User: What is the target, and where is its site?

Model: It is the regulatory protein RecX from Candidatus Gottesmanbacteria, possibly a single domain of it. Its site spans helices and loops, mixing aromatic side chains with many arginines and lysines.

User: I have its sequence and that of a 79-residue helical minibinder.

Target: MDNPYYEKLVNASLRYVSYRPRSEKELTDFLTKKLVLWKVSGGVLIEKVVERMRELGYVDDRAFARWWVDQRSTFKPKGARLISLELARKGISKETLEEALQGNAVGQGAFDELKIAQKAILKKVATWAQLPTIEQKRKMYTFLAQRGFSYDVIEKIIDDVVKKE

Starting binder: MDLVERLLKRIAENPAAYNLFRTIGANVSFLEEDGEYEEAAEYIAMRVEQLGALVSGFSLEEIEQALREVTSDEWEARQ

Modelled complex:
């Protein structure tokens, strides 16, 4: 409370989250880097700042995880495997991740990996239409596997596209 | 007050601009997570007009400059 760096860290935190939502781990790591740069010791100070940001509603791991899943599903979509790895690196618990994939928040549908994979590959399938069927399947598998989609989802998409030919 | 601070204040005052700005930040972060740094820069350039339509008082050049500054590691380090 009486530390002269408290207000500086709160202000830095407010700017840090203004660009995009941040997890508590991301915020903690950011503040740790700031204190190292300023050559100030302050593990307790970081905890106080993170608590304040949580109280103000500016950091919320559950909201962060749901936002991340939603945005990743829309922009350059990835499968659940890669999303899970990304969120784990952001300090999101397995429970919070599973909640985000279930879509329990207001206005959020459940994470539908098949539908997302179909959207991710839609434009690419047309570019492969001139290739032999074996090569089309290989291209589809490689594209979806690289993006973290499960084998079951990949097989269903390959079967659906090939049958329509 | 510098260009980035002026833009961020105007963005914070407009919920649609705020949401778009955060979406830009997320997508740049995803591209950087994927190692696609040139695509991240192109993404910023492509979104300048969208953001400019939501915040008055800034040229498109000013908006692009501010977006590149606020997404850089150098800006984050100074905050």
């Amino acid at each position: 409370m009486d530390n002269p760096y408290y207000e500086k860290l709160v202000n830095a935190s407010l700017r840090y989250v203004s660009y995009r939502p941040r997890s508590e781990k991301e915020l903690t790591d950011f503040l740790t880097k700031k204190l190292v740069l300023w050559k100030v010791s302050g593990g307790v100070l970081i905890e106080k700042v993170v608590e304040r940001m949580r109280e103000l509603g500016y950091v919320d791991d559950r909201a962060f995880a749901r936002w991340w899943v939603d945005q990743r599903s829309t922009f350059k979509p990835k499968g659940a495997r890669l999303i899970s790895l990304e969120l784990a690196r952001k300090g999101i618990s397995k429970e919070t991740l599973e909640e985000a994939l279930q879509g329990n928040a207001v206005g959020q549908g459940a994470f539908d990996e098949l539908k997302i994979a179909q959207k991710a590959i839609l434009k690419k399938v047309a570019t492969w239409a001139q290739l032999p069927t074996i090569e089309q399947k290989r291209k589809m598998y490689t594209f979806l596997a690289q993006r973290g989609f499960s084998y079951d989802v990949i097989e269903k998409i390959i079967d659906d596209v090939v049958k329509k030919e | 007050m510098d260009l980035v601070e002026r833009l961020l204040k105007r963005i914070a005052e407009n919920p649609a601009a705020y949401n778009l700005f955060r979406t830009i930040g997320a997508n740049v972060s995803f591209l950087e997570e994927d190692g696609e740094y040139e695509e991240a820069a192109e993404y910023i350039a492509m979104r300048v007009e969208q953001l400019g339509a939501l915040v008055s008082g800034f040229s498109l050049e000013e908006i692009e400059q501010a977006l590149r500054e606020v997404t850089s590691d150098e800006w984050e380090a100074r905050q």

How are edits judged?

Model: Each variant is compared with the baseline, the best design so far. All structures and binding effects here are computed, not measured.

User: What happens with binder arginine 22 to tryptophan? The arginine hydrogen-bonds to the target's Val17 backbone and lies against Arg20 and Pro21.

Model: It underperforms badly in silico, with no reliable pose. A rigid ring probably cannot replace arginine's long reach to that backbone.

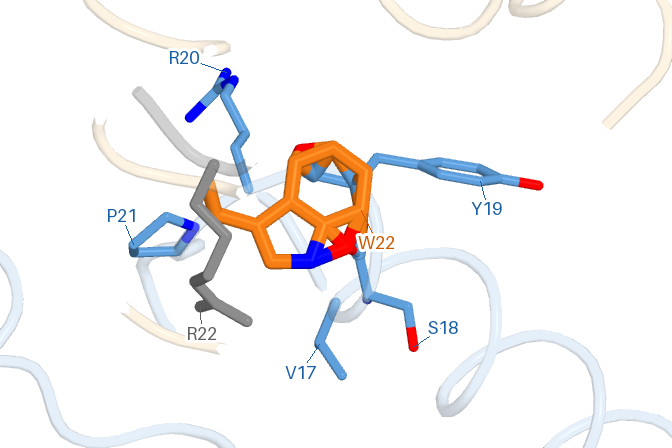
Binder arginine 22 to tryptophan near target Val17 to Pro21, with the old side chain gray, the new one orange and target residues blue. Throughout, dashed lines are the polar contacts of just the one model drawn; the text counts only contacts that most of the models share.

User: And arginine 22 to glutamine, at the same spot?

Model: That is also a large predicted loss, without a trustworthy placement. Glutamine can donate hydrogen bonds, but it may be too short, and it lacks the charge.

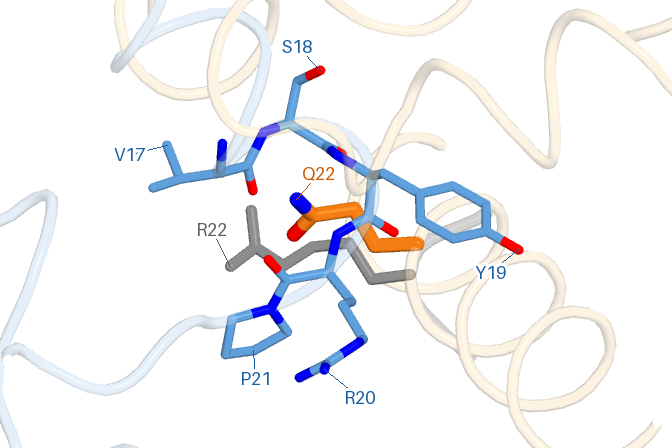
Binder arginine 22 to glutamine, overlaid on the baseline pose near target Val17 to Pro21.

User: Binder Glu76 forms a salt bridge with the target's Arg22. What about glutamate 76 to glutamine?

Model: It comes out level in the prediction, so the baseline stays. Gln76 rests on target Tyr16 instead, suggesting the bridge is dispensable or the new contact compensates.

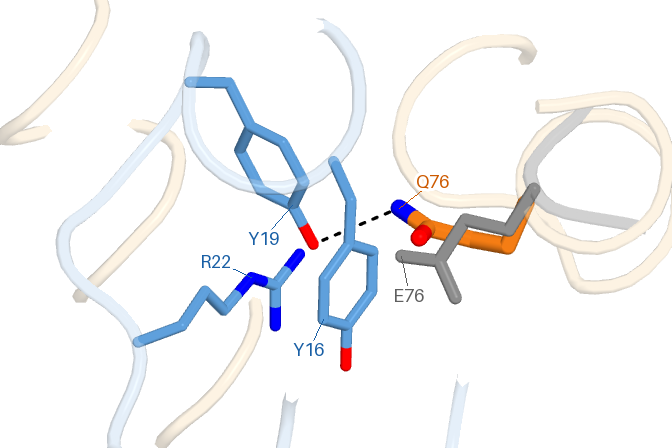
Binder glutamate 76 to glutamine beside target Tyr16, Tyr19 and Arg22.

User: What of leucine 8 to isoleucine, in the binder's first helix? The leucine has no consistent target contact.

Model: The variant falls far behind in the prediction and has no dependable pose. The contacts don't explain this, though branching near the backbone might disturb the binder's own packing.

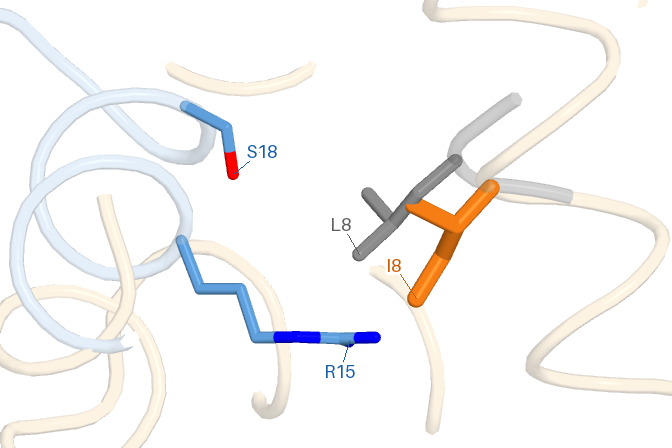
Binder leucine 8 to isoleucine, overlaid on the baseline pose near target Arg15 and Ser18.

User: In the binder's second helix, Phe30 sits against target Trp68, Gln71 and Arg72. How does phenylalanine 30 to methionine fare?

Model: It outperforms in silico and becomes the baseline. Met30 keeps those partners and adds target Trp67 and Phe75, so a flexible chain seems to fit this aromatic patch better than a ring. Elsewhere, binder Asp2 pairs with target Arg15, while binder Tyr43 leaves Phe75.

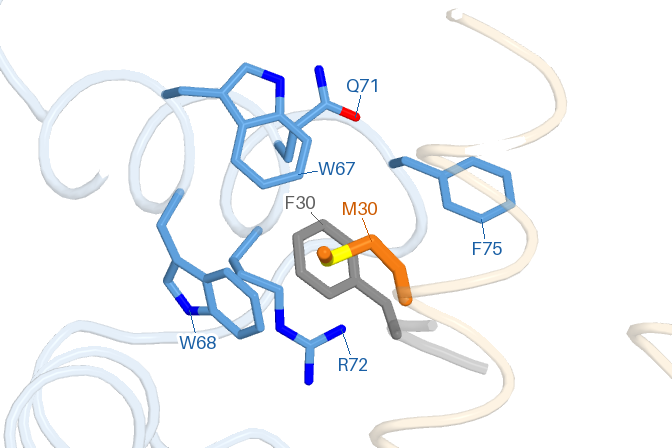
Binder phenylalanine 30 to methionine among target Trp67, Trp68, Gln71, Arg72 and Phe75.

User: Suppose we combine arginine 22 to lysine, methionine 30 to phenylalanine, arginine 47 to glutamate and glutamate 74 to tryptophan. Binder Arg22 now bonds to the target's Val17 and Ser18 backbone, Met30 fills the aromatic patch, and the others make no lasting contact.

Model: Together they give a predicted loss. Lys22 keeps the bond to Ser18 but not Val17, Phe30 misses target Phe75, and Glu47 and Trp74 stay unengaged. Either lost contact could matter, but no edit can be singled out.

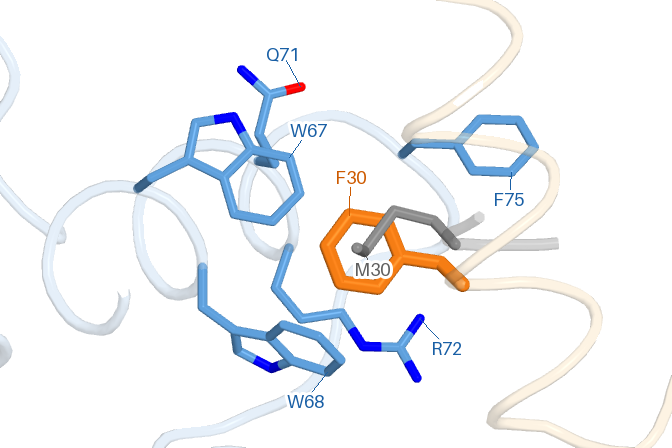
Binder methionine 30 to phenylalanine among target Trp67, Trp68, Gln71, Arg72 and Phe75.

User: Ala77, in the binder's fifth helix, grazes target Phe30, Lys34 and Leu37. What does alanine 77 to leucine do?

Model: It underperforms by a wide margin in silico, and no convincing pose emerges. The larger side chain may not fit with the binder seated as it is in this baseline.

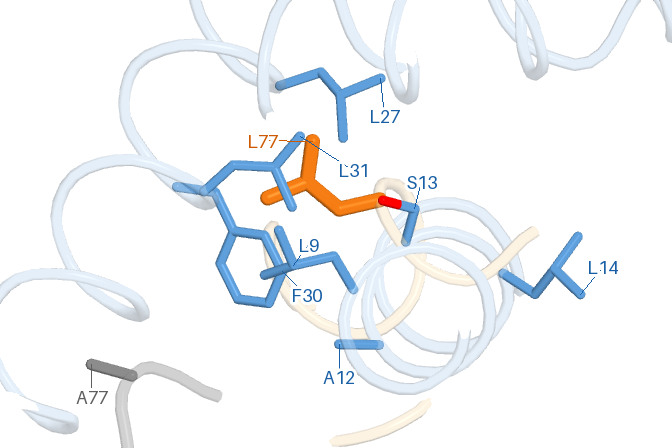
Binder alanine 77 to leucine, overlaid on the baseline pose near target Ala12, Leu27 and Phe30.

User: Binder Ser29 hydrogen-bonds to target Arg20 and lies against it. What about serine 29 to arginine?

Model: The predicted loss is large, with the pose left uncertain. A long, positive side chain plausibly crowds and repels Arg20.

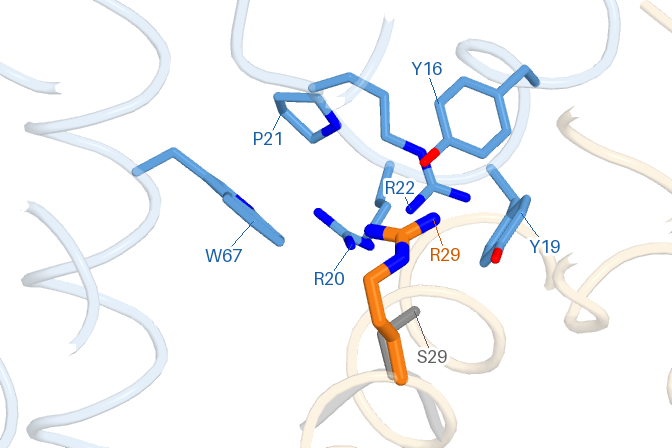
Binder serine 29 to arginine, overlaid on the baseline pose near target Tyr19, Arg20 and Trp67.

User: And valine 70 to leucine, in the binder's fourth helix? The valine leans on target Tyr19.

Model: This comes out ahead in the prediction and is carried forward. Leu70 touches target Arg15 as well as Tyr19, so its extra reach probably helps. Binder Glu74 also gains salt bridges to target Arg20 and Arg22.

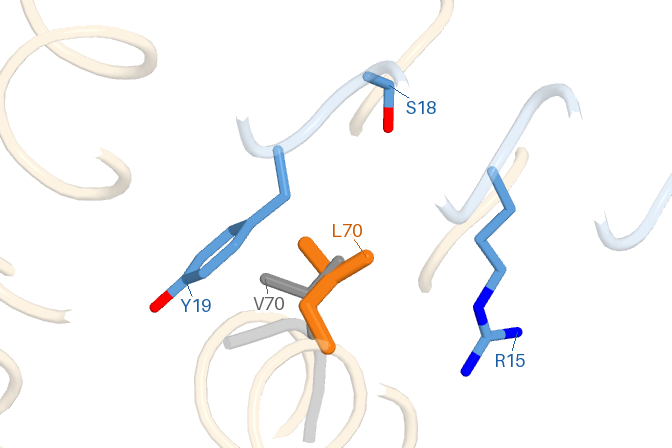
Binder valine 70 to leucine beside target Arg15, Ser18 and Tyr19.

User: Binder Leu31 rests on target Phe75 and Lys76. How about leucine 31 to aspartate?

Model: It lands far behind in the prediction, lacking a credible pose. Aspartate could in principle pair with lysine, but it likely gives up nonpolar contact with the ring.

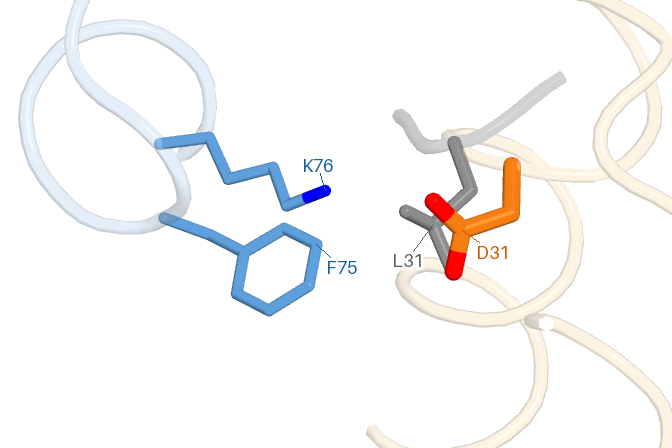
Binder leucine 31 to aspartate, overlaid on the baseline pose near target Phe75 and Lys76.

User: What about serine 29 to glutamate, where the serine bonds to target Arg20?

Model: Again there is a large predicted loss and no reliable placement. With both charges faring poorly, limited room is a likelier explanation than charge alone.

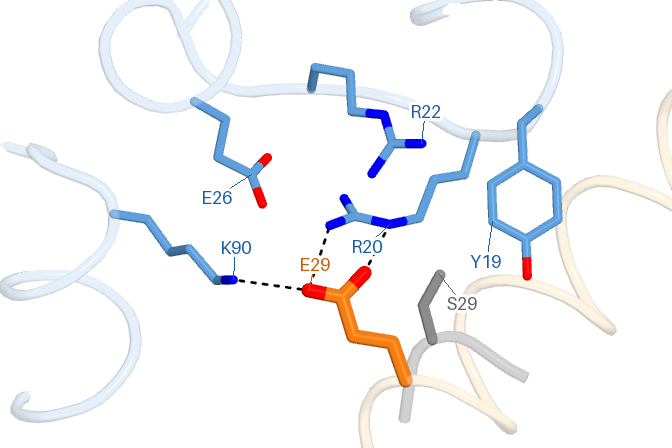
Binder serine 29 to glutamate near target Arg20, Arg22, Glu26 and Lys90.

User: Consider leucine 8 to methionine, glycine 25 to alanine, leucine 31 to valine and glutamine 79 to histidine together. In this baseline, Leu8 touches target Ser18, Gly25 brushes Tyr19 and Arg20, Leu31 rests on Phe75 and Lys76, and Gln79 has no regular partner.

Model: The set underperforms heavily in silico, without a settled pose. Shortening residue 31 or enlarging residue 25 could spoil the fit, but the effects cannot be separated.

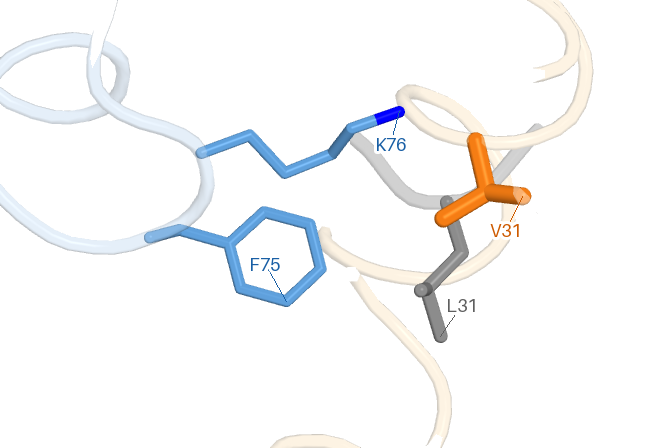
Binder leucine 31 to valine beside target Phe75 and Lys76.

User: Binder Leu70 touches target Arg15 and Tyr19. What follows from leucine 70 to tyrosine?

Model: A large predicted loss. Tyr70 stays on Tyr19 and hydrogen-bonds to the Arg15 backbone, but binder Val4 loses Arg15, and binder Leu8 and Phe21 lose target Ser18. The ring seems to push its neighbors off the surface.

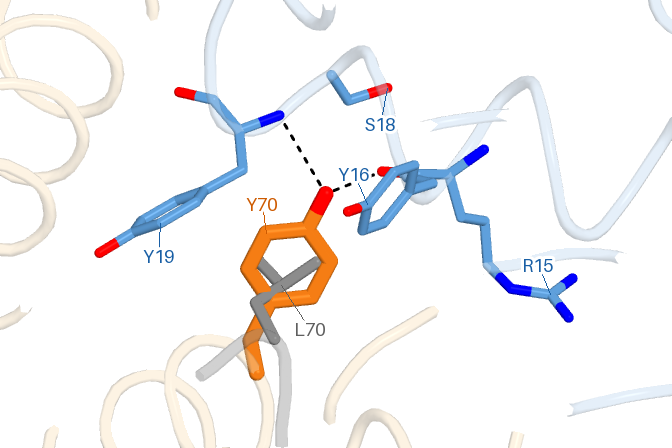
Binder leucine 70 to tyrosine beside target Arg15, Tyr16, Ser18 and Tyr19.

User: Take methionine 30 to lysine, glutamate 39 to lysine, aspartate 73 to asparagine and arginine 78 to lysine. Met30 occupies the aromatic patch, Glu39 pairs with target Lys76, Asp73 skims target Phe30 and Lys34, and Arg78 has no stable contact.

Model: This variant comes out far behind in the prediction, with no dependable pose. It makes the binder more positive against an already positive site, a plausible cause, although no edit is isolated.

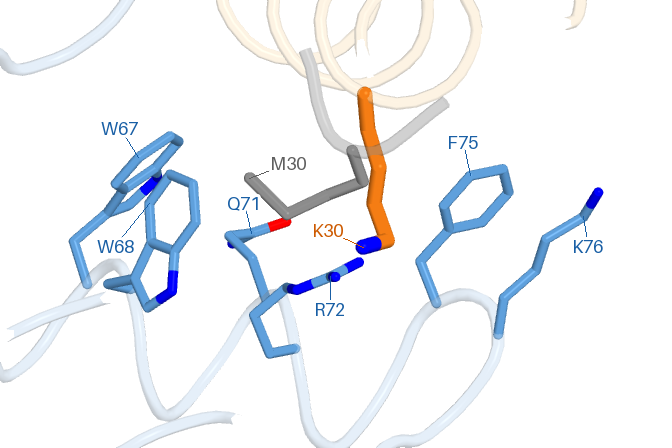
Binder methionine 30 to lysine, overlaid on the baseline pose near target Trp68, Arg72, Phe75 and Lys76.

User: What about leucine 31 to phenylalanine, where the leucine meets target Phe75 and Lys76?

Model: It underperforms sharply in silico. Phe31 keeps both partners, but binder Ala26 loses target Gln71, and the salt bridges from binder Glu39 to Lys76 and Glu74 to Arg20 disappear. Hydrophobicity alone appears insufficient, and leucine's shape probably matters.

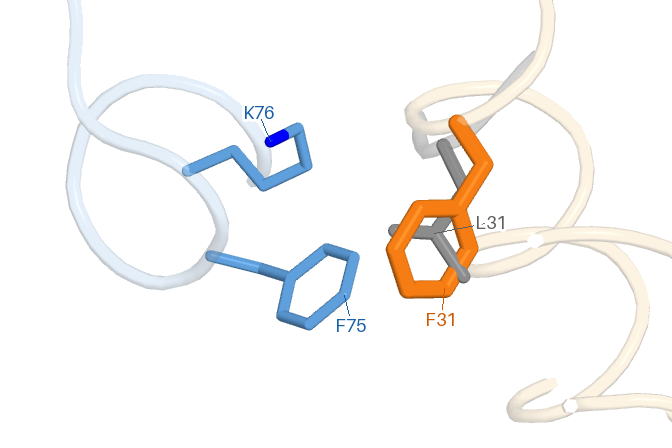
Binder leucine 31 to phenylalanine beside target Phe75 and Lys76.

User: Now take asparagine 19 to arginine, alanine 26 to glycine, serine 29 to alanine and alanine 77 to leucine. Asn19 has no steady partner, Ala26 touches target Trp67 and Gln71, Ser29 bonds to Arg20, and Ala77 just reaches Lys33.

Model: The combination is a predicted gain and becomes the baseline. Binder Arg19 stays unengaged, the Gly26 backbone and Asn27 hydrogen-bond to target Gln71, and Ala29 rests on Arg20. Leu77 nestles against target Phe30, Lys33, Lys34 and Leu37, while the binder's first helix loses some contacts.

Leucine 77 alone fares badly in an earlier baseline, so its effect appears to depend on context. The smaller residues at 26 and 29 may let the binder reseat, but no single edit can take the credit.

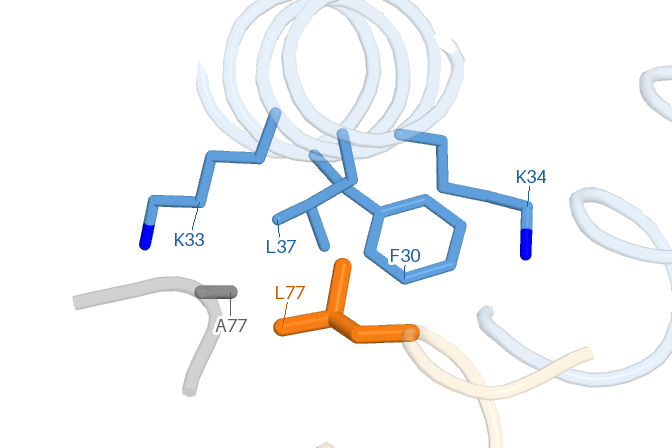
Binder alanine 77 to leucine near target Phe30, Lys33, Lys34 and Leu37, with the old binder overlaid on the new pose.

User: Gly52, in the binder's third helix, makes no persistent target contact. What does glycine 52 to alanine do?

Model: It comes out behind in the prediction. Ala52 has no target partner either, and binder Glu39 and Asp73 even gain salt bridges, so the contacts don't account for the loss.

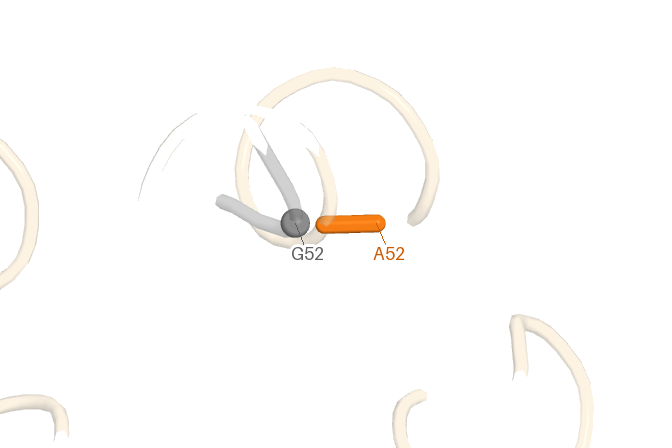
Binder glycine 52 to alanine, with no target residue close enough to draw.

User: And phenylalanine 21 to serine? This binder ring lies on target Ser18 and Tyr19.

Model: The result is a predicted loss. Ser21 hardly reaches Tyr19, and hydrogen bonds vanish from binder Arg22 to target Val17 and from Gly26 and Asn27 to Gln71, although salt bridges form elsewhere. The ring probably steadies the whole second helix on the target.

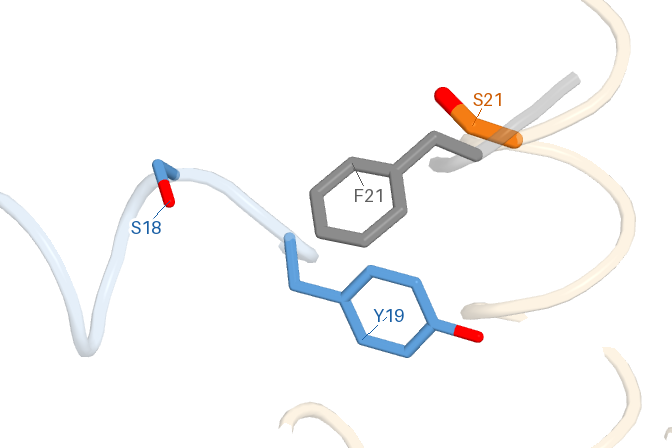
Binder phenylalanine 21 to serine beside target Ser18 and Tyr19.

User: Which design is best overall?

Model: The one carrying Arg19, Gly26, Ala29, Met30, Leu70 and Leu77. It far outperforms the start in silico, and its predicted interface is confident.

Final binder: MDLVERLLKRIAENPAAYRLFRTIGGNVAMLEEDGEYEEAAEYIAMRVEQLGALVSGFSLEEIEQALRELTSDEWELRQ

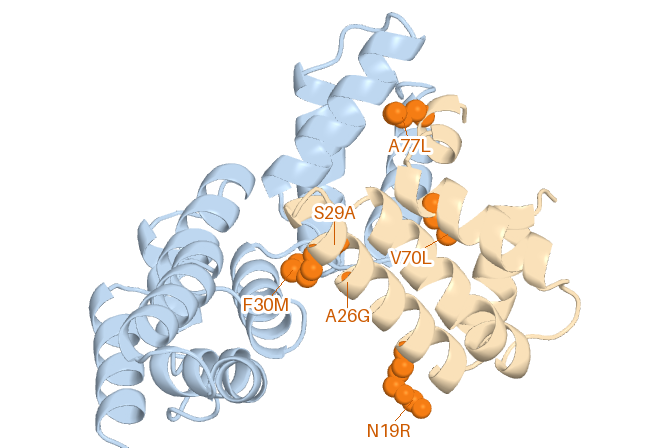
The whole final complex, with the target pale blue, the binder pale orange and side chains that differ from the start as orange spheres.

User: So what does this target want from a binder?

Model: The predictions favor a closely fitted second helix. That means a ring at binder position 21 against target Tyr19, arginine at 22 reaching the Val17 and Ser18 backbone, and small residues at 26 and 29 beside Gln71 and Arg20. Methionine at 30 suits the patch around target Trp68 and Phe75, with leucine at 31 alongside.

Beyond that helix, they favor leucine at 70 on target Tyr19 and keeping Leu8 and Gly52. Leucine at 77 against target Phe30 comes out ahead only with its accompanying edits. Binder Glu33, Asp34 and Glu36 pair with the target's arginines and lysines in the final model, though no variant tests them.

The predictions disfavor long, charged side chains at 29, rings at 30, 31 or 70, aspartate at 31, and replacing Arg22 or shrinking Phe21. On this positive surface, they reward a snug fit more consistently than an extra salt bridge.